Shaping a minibinder against a PTS EIIA domain

A histidine sits on a strand of the target, a PTS EIIA type-1 domain-containing protein, with a second histidine in a nearby loop. The site around this pair mixes hydrophobic side chains with acidic ones, and the binder facing it is a helical minibinder of 92 residues. Nothing here has been measured: every structure and every effect on binding is a model's prediction.

Target sequence: MFGLQKKKKCDIYSPVKGRKIDIYEVPDPVFSKKMMGEGVGLIFNDDILYSPVDGIVQLVAQTKHAIGFIACNDAEILLHIGLDTVSLAGEGFEVLVCEGDKVKHGTPIIKIDRALMETNNIDLTTPLVITNNDYSVTMENHSEVTTDSIIMTCHKK

Starting binder: SIIKEIMREVRLIAIEAVKESDDDEIIDEIEELFIETIEELIEIYLEEAAEEMGLSEEEIKELRKDLEFIKMDNMLYFNIIKNQQKRENRRR

The binder meets the site with two helices. On helix 1, R8 and R11 form salt bridges with target D28, R8 also pairs with target D84, and L12, I15, E16 and K19 gather around target M35. Helix 3 sets D73 against target H65 and Y77 against target H80, then runs past target M36 toward the acidic E76 and D134. Each candidate makes one or more replacements in the working design, the best binder so far, and is compared with it.

Y77H, on helix 3, is predicted to bind more weakly and is set aside. Like the tyrosine, the histidine hydrogen-bonds to target H80 and lies against F31 and M36, but it does not reach V30. A smaller, more polar ring probably covers this hydrophobic patch less well, and a new hydrogen bond from binder D73 to target H80 does not make up the difference.

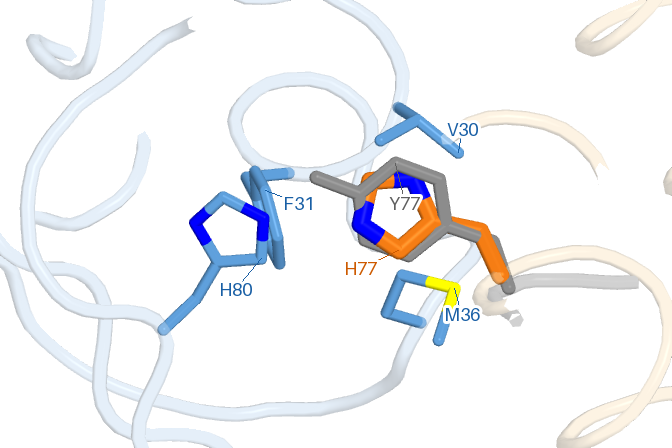
Y77H beside target V30, F31, M36 and H80, with the old side chain in gray, the new one in orange and target residues in blue. Each close-up shows one of several predicted models, with close polar atoms joined by dashes; a bond that most other predictions lack is treated as absent in the text.

F69V, earlier on the same helix, ranks about level, so the working design stands. The phenylalanine rests on target T63 and A89, whereas the valine touches V86 instead. One small hydrophobic contact seems to substitute for another.

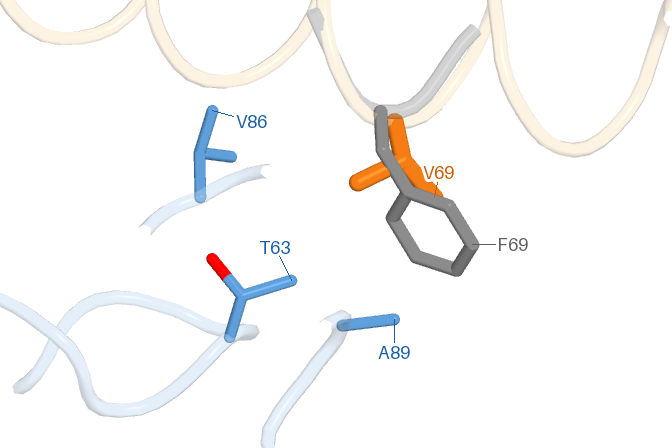
F69V with target T63, V86 and A89.

L12F leaves the prediction essentially unchanged and is not kept. Both side chains reach from helix 1 to target M35, and the larger ring finds no additional partner.

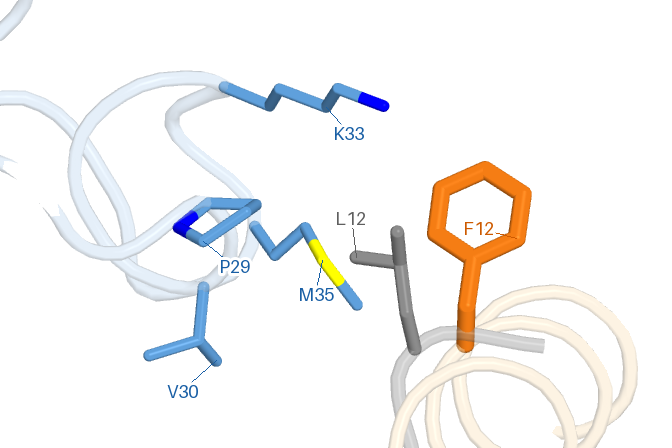
L12F near target P29, V30, K33 and M35.

R8K+D73W comes out far behind in the prediction. Beforehand, R8 bridges to target D28 and D84, while D73 hydrogen-bonds to target H65 and touches V86. Afterward, the model cannot place the binder reliably, so there are no new contacts to read. A bulky indole may not fit where a short carboxylate sits, but the lysine could share the blame.

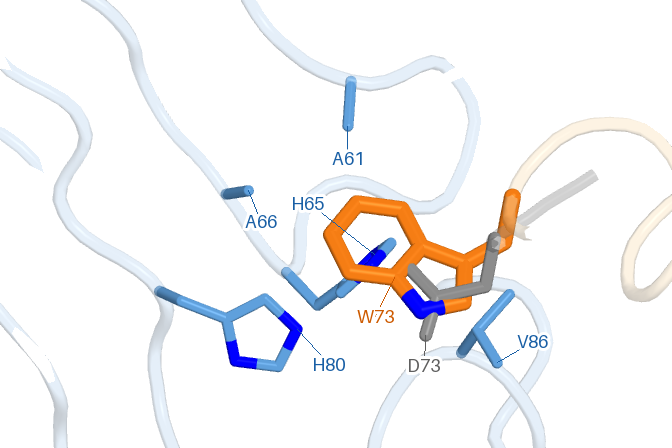
D73W among target A61, H65, A66, H80 and V86.

F69L is predicted to bind more tightly and enters the working design. The leucine keeps the contact with target A89 and exchanges T63 for S87. More flexible than an aromatic ring and longer than valine, it may follow this stretch of surface more closely than either.

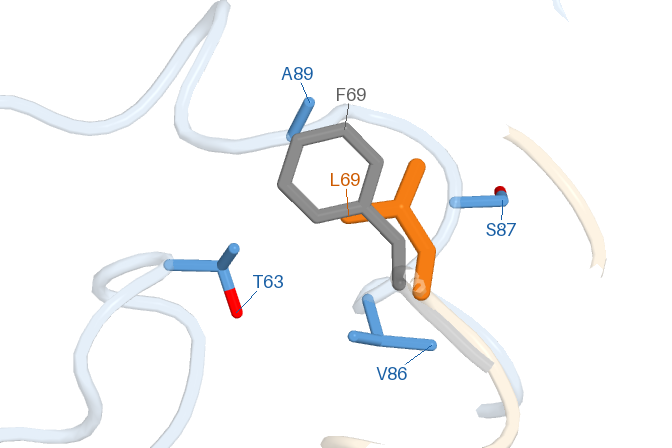
F69L beside target T63, V86, S87 and A89.

D73A ranks far lower, and the aspartate stays. Alanine cannot form the hydrogen bond to target H65, and no dependable binding arrangement emerges. Because this replacement comes alone and adds no bulk, it suggests that the interface relies on the carboxylate itself, a good hydrogen-bond acceptor for a histidine ring.

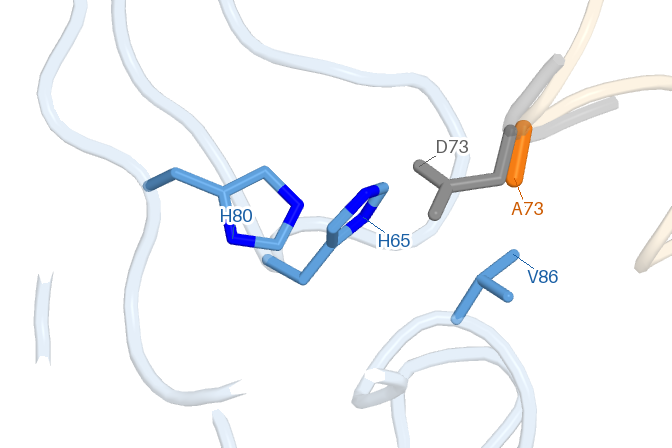
D73A with target H65, H80 and V86.

R11K+L69S is predicted to bind more weakly. The lysine still touches target V30 but lacks the arginine's salt bridge to D28, and the serine gives up target S87 and A89 for V86. Either the lost charge pair or the shorter, polar side chain at position 69 could be responsible, and neither replacement is kept.

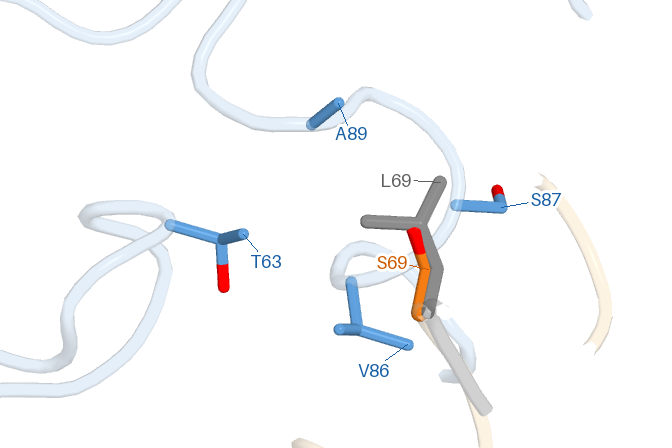
L69S near target T63, V86, S87 and A89.

R11G+L69K comes out about even in the prediction, leaving the working design as it is. Glycine loses the hold on target D28 and V30. The lysine lies along target S87 and A89, as leucine does, and adds a hydrogen bond to the S87 backbone; its long hydrocarbon stem lets it play both roles. That gain may offset the loss at position 11, or R11 may simply contribute little.

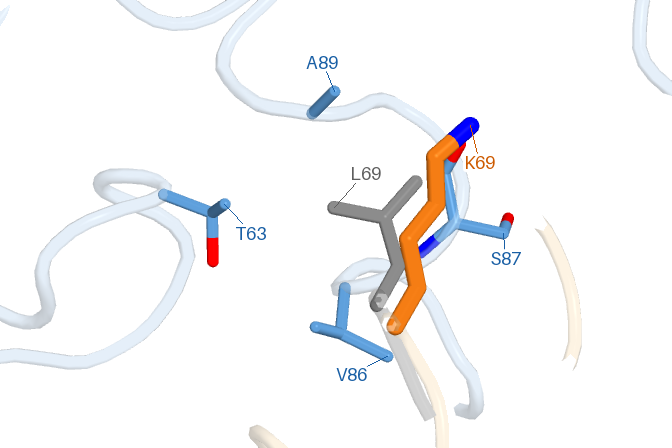
L69K alongside target T63, V86, S87 and A89.

D73L+Y77L ranks far below the working design. The pair removes the side chains that hydrogen-bond to target H65 and H80, and the binder's position becomes uncertain. Since losing D73 alone already has this effect, the result says little about leucine at position 77.

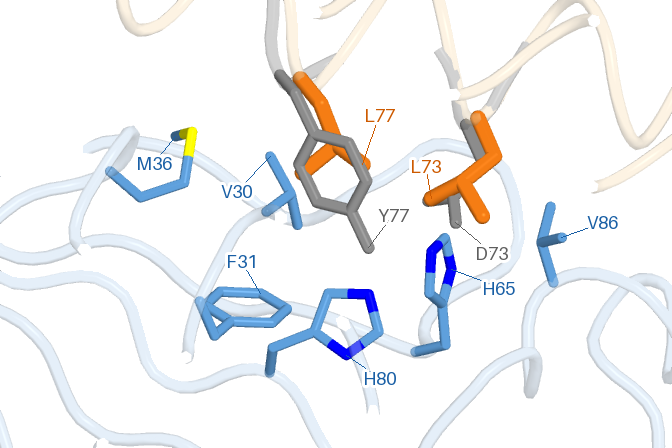
D73L+Y77L laid onto the earlier design's pose, with target V30, F31, M36, H65, H80 and V86.

D73W+L76I is predicted to bind far more weakly, again without a credible placement on the target. Binder L76 only grazes target L59, A61, H65 and A66, and the effect of isoleucine there cannot be separated out. The missing aspartate next to target H65 is the likelier cause, as it is common to every collapse so far.

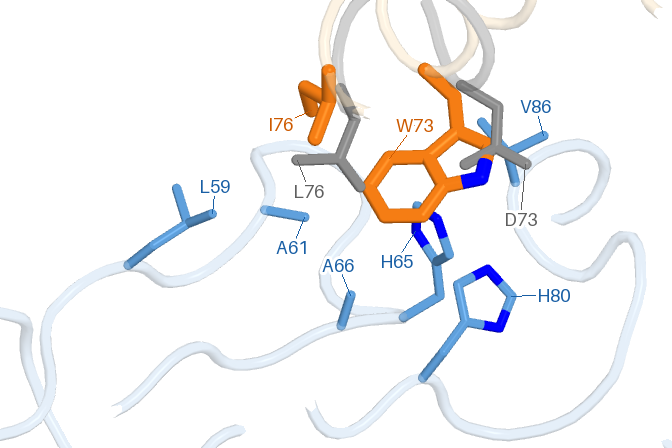
D73W+L76I among target L59, A61, H65, A66, H80 and V86.

Y77V comes out behind in the prediction and is dropped. Valine retains target V30 and M36 but loses F31 and all contact with H80, including the hydrogen bond. Hydrophobic character alone appears insufficient when the side chain is this short.

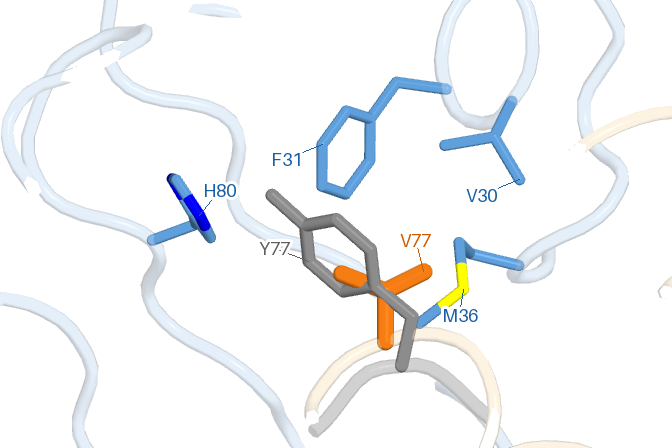
Y77V facing target V30, F31, M36 and H80.

E16R+Y77L ranks higher, and both replacements join F69L in the working design. The leucine lies against target F31 and M36, giving up V30 and H80, so the tyrosine's hydrogen bond is evidently dispensable in this setting. Leucine reaches F31, unlike valine, and is wholly nonpolar, unlike histidine, which may suit the patch. On helix 1, the arginine loses the glutamate's contact with target M35 and brings a positive charge near K33, hardly an obvious benefit. The contacts do not fully explain the gain, and neither replacement can claim it alone.

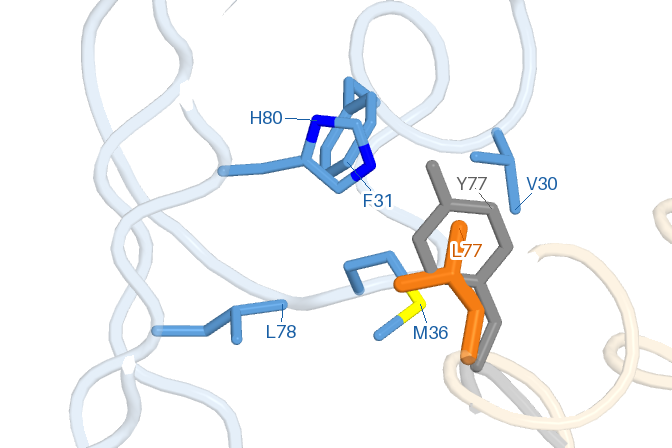
Y77L with target V30, F31, M36, L78 and H80.

I70E comes out ahead in the prediction and is carried forward. Old and new side chains alike only brush target V86, so direct contact does not account for the result. Elsewhere, binder I15 and R16 now settle against target M35. Glutamate may be better suited to a partly exposed position on helix 3, although that is conjecture.

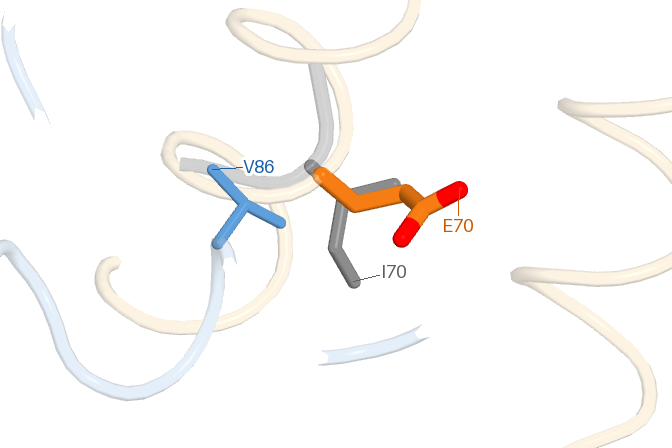
I70E near target V86.

L69V is predicted to bind more weakly, so leucine remains. In the working design it now spans target V86, S87 and A89, while valine falls short of A89. This agrees with the earlier ordering, in which valine only matches phenylalanine and leucine surpasses it. Reaching S87 and A89 together may be what helps.

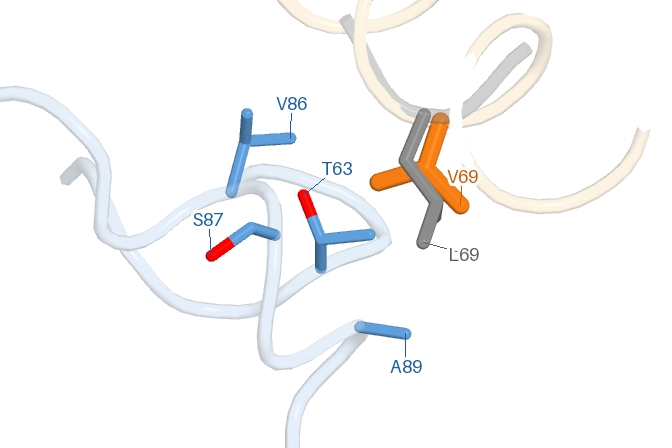
L69V beside target T63, V86, S87 and A89.

L76K ranks far lower, and the model finds no convincing complex. The leucine makes only glancing contact with target L59, A61, H65 and A66, but these surroundings are largely nonpolar. A lysine there would probably have to bury its charge without a partner. A position can thus be tightly constrained even when its contacts look slight.

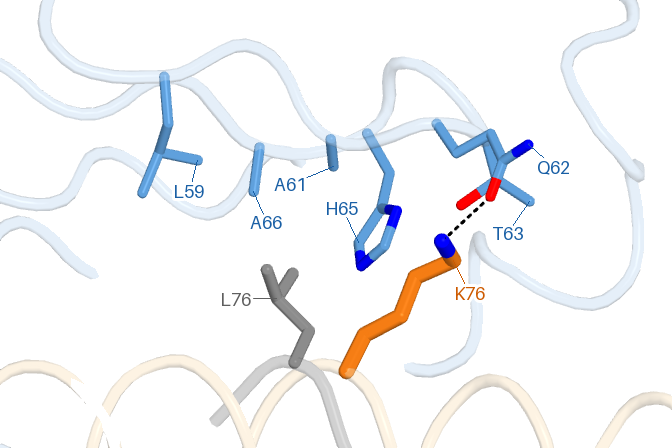
L76K among target L59, A61, Q62, T63, H65 and A66.

E57P makes no real difference to the ranking and is not adopted. The position lies early in helix 3, away from the site, and neither residue has a lasting contact with the target. Proline is often tolerated near the start of a helix, which may be why it does no apparent harm.

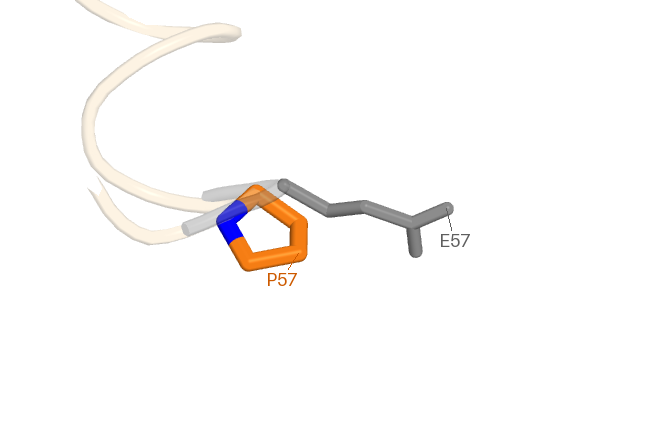
E57P, with no target residue close enough to be drawn.

L12D is predicted to bind about as tightly as the working design, which keeps its leucine. That leucine now touches target P29, V30 and M35, whereas aspartate retains only M35. Together with L12F, this suggests that position 12 accepts very different side chains and that its hydrophobic contacts add little.

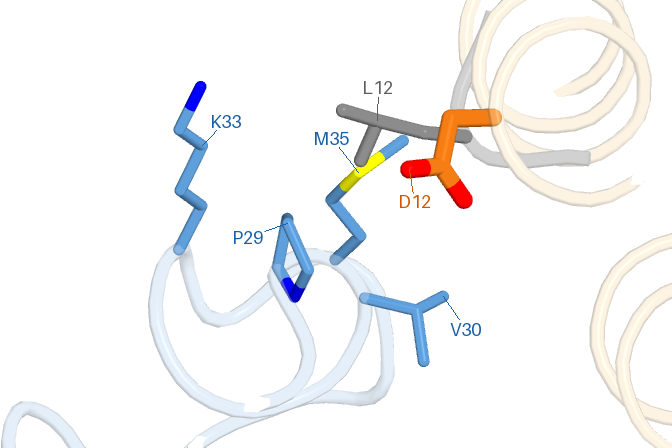
L12D next to target P29, V30, K33 and M35.

I81W+Q84H comes out behind in the prediction and is set aside. The tryptophan keeps the isoleucine's contact with target M36, hydrogen-bonds to that residue's backbone and extends to T131, N132 and N133. The histidine, however, merely skims target E76, T131 and N132, to which glutamine forms hydrogen bonds. Losing that network may outweigh the added surface, or the large ring may itself disturb the fit.

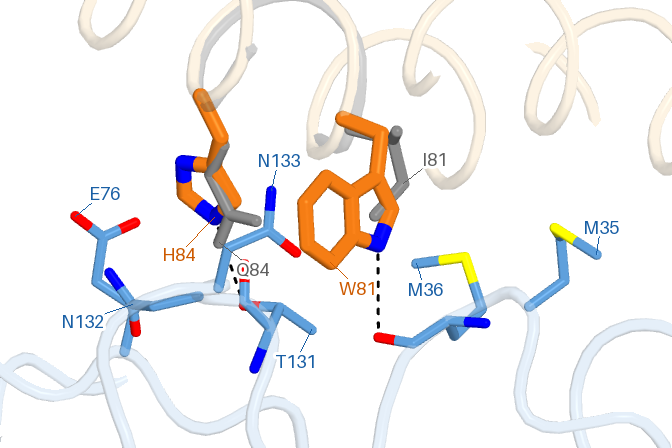
I81W+Q84H with target M35, M36, E76, T131, N132 and N133.

The best design overall carries E16R+F69L+I70E+Y77L. It ranks far higher than the starting binder, and its interface is predicted with confidence.

Final binder: SIIKEIMREVRLIAIRAVKESDDDEIIDEIEELFIETIEELIEIYLEEAAEEMGLSEEEIKELRKDLELEKMDNMLLFNIIKNQQKRENRRR

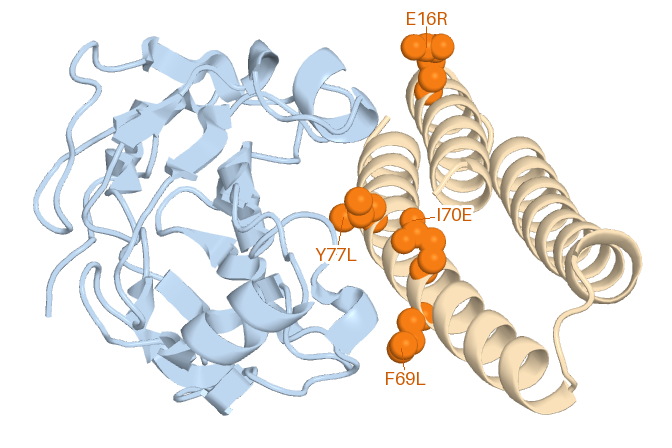
The whole final complex, with the target in pale blue, the binder in pale orange and the side chains that differ from the start as orange spheres.

Against this target, the predictions favor above all an aspartate at binder position 73, which in the final design hydrogen-bonds to both target H65 and H80. Around it they favor medium-sized nonpolar side chains: leucine at 69 across target V86, S87 and A89, leucine at 76 near target L59 and A66, and leucine at 77 on target F31 and M36, the last supported only in company with binder R16. Glutamate is preferred to isoleucine at 70. Farther along helix 3, the favored design keeps I80 and I81 on target M36 and Q84 hydrogen-bonded to target E76, T131 and N132.

Helix 1 covers target V30 and M35, with latitude at binder position 12. Binder R8, R11, R87 and R91 pair with target D84, D28, E76 and D134 respectively, although no candidate isolates the worth of these bridges. The predictions argue most strongly against replacing D73 or putting lysine at 76. They also disfavor valine in place of leucine at 69, valine or histidine at 77, and tryptophan at 81 combined with histidine at 84.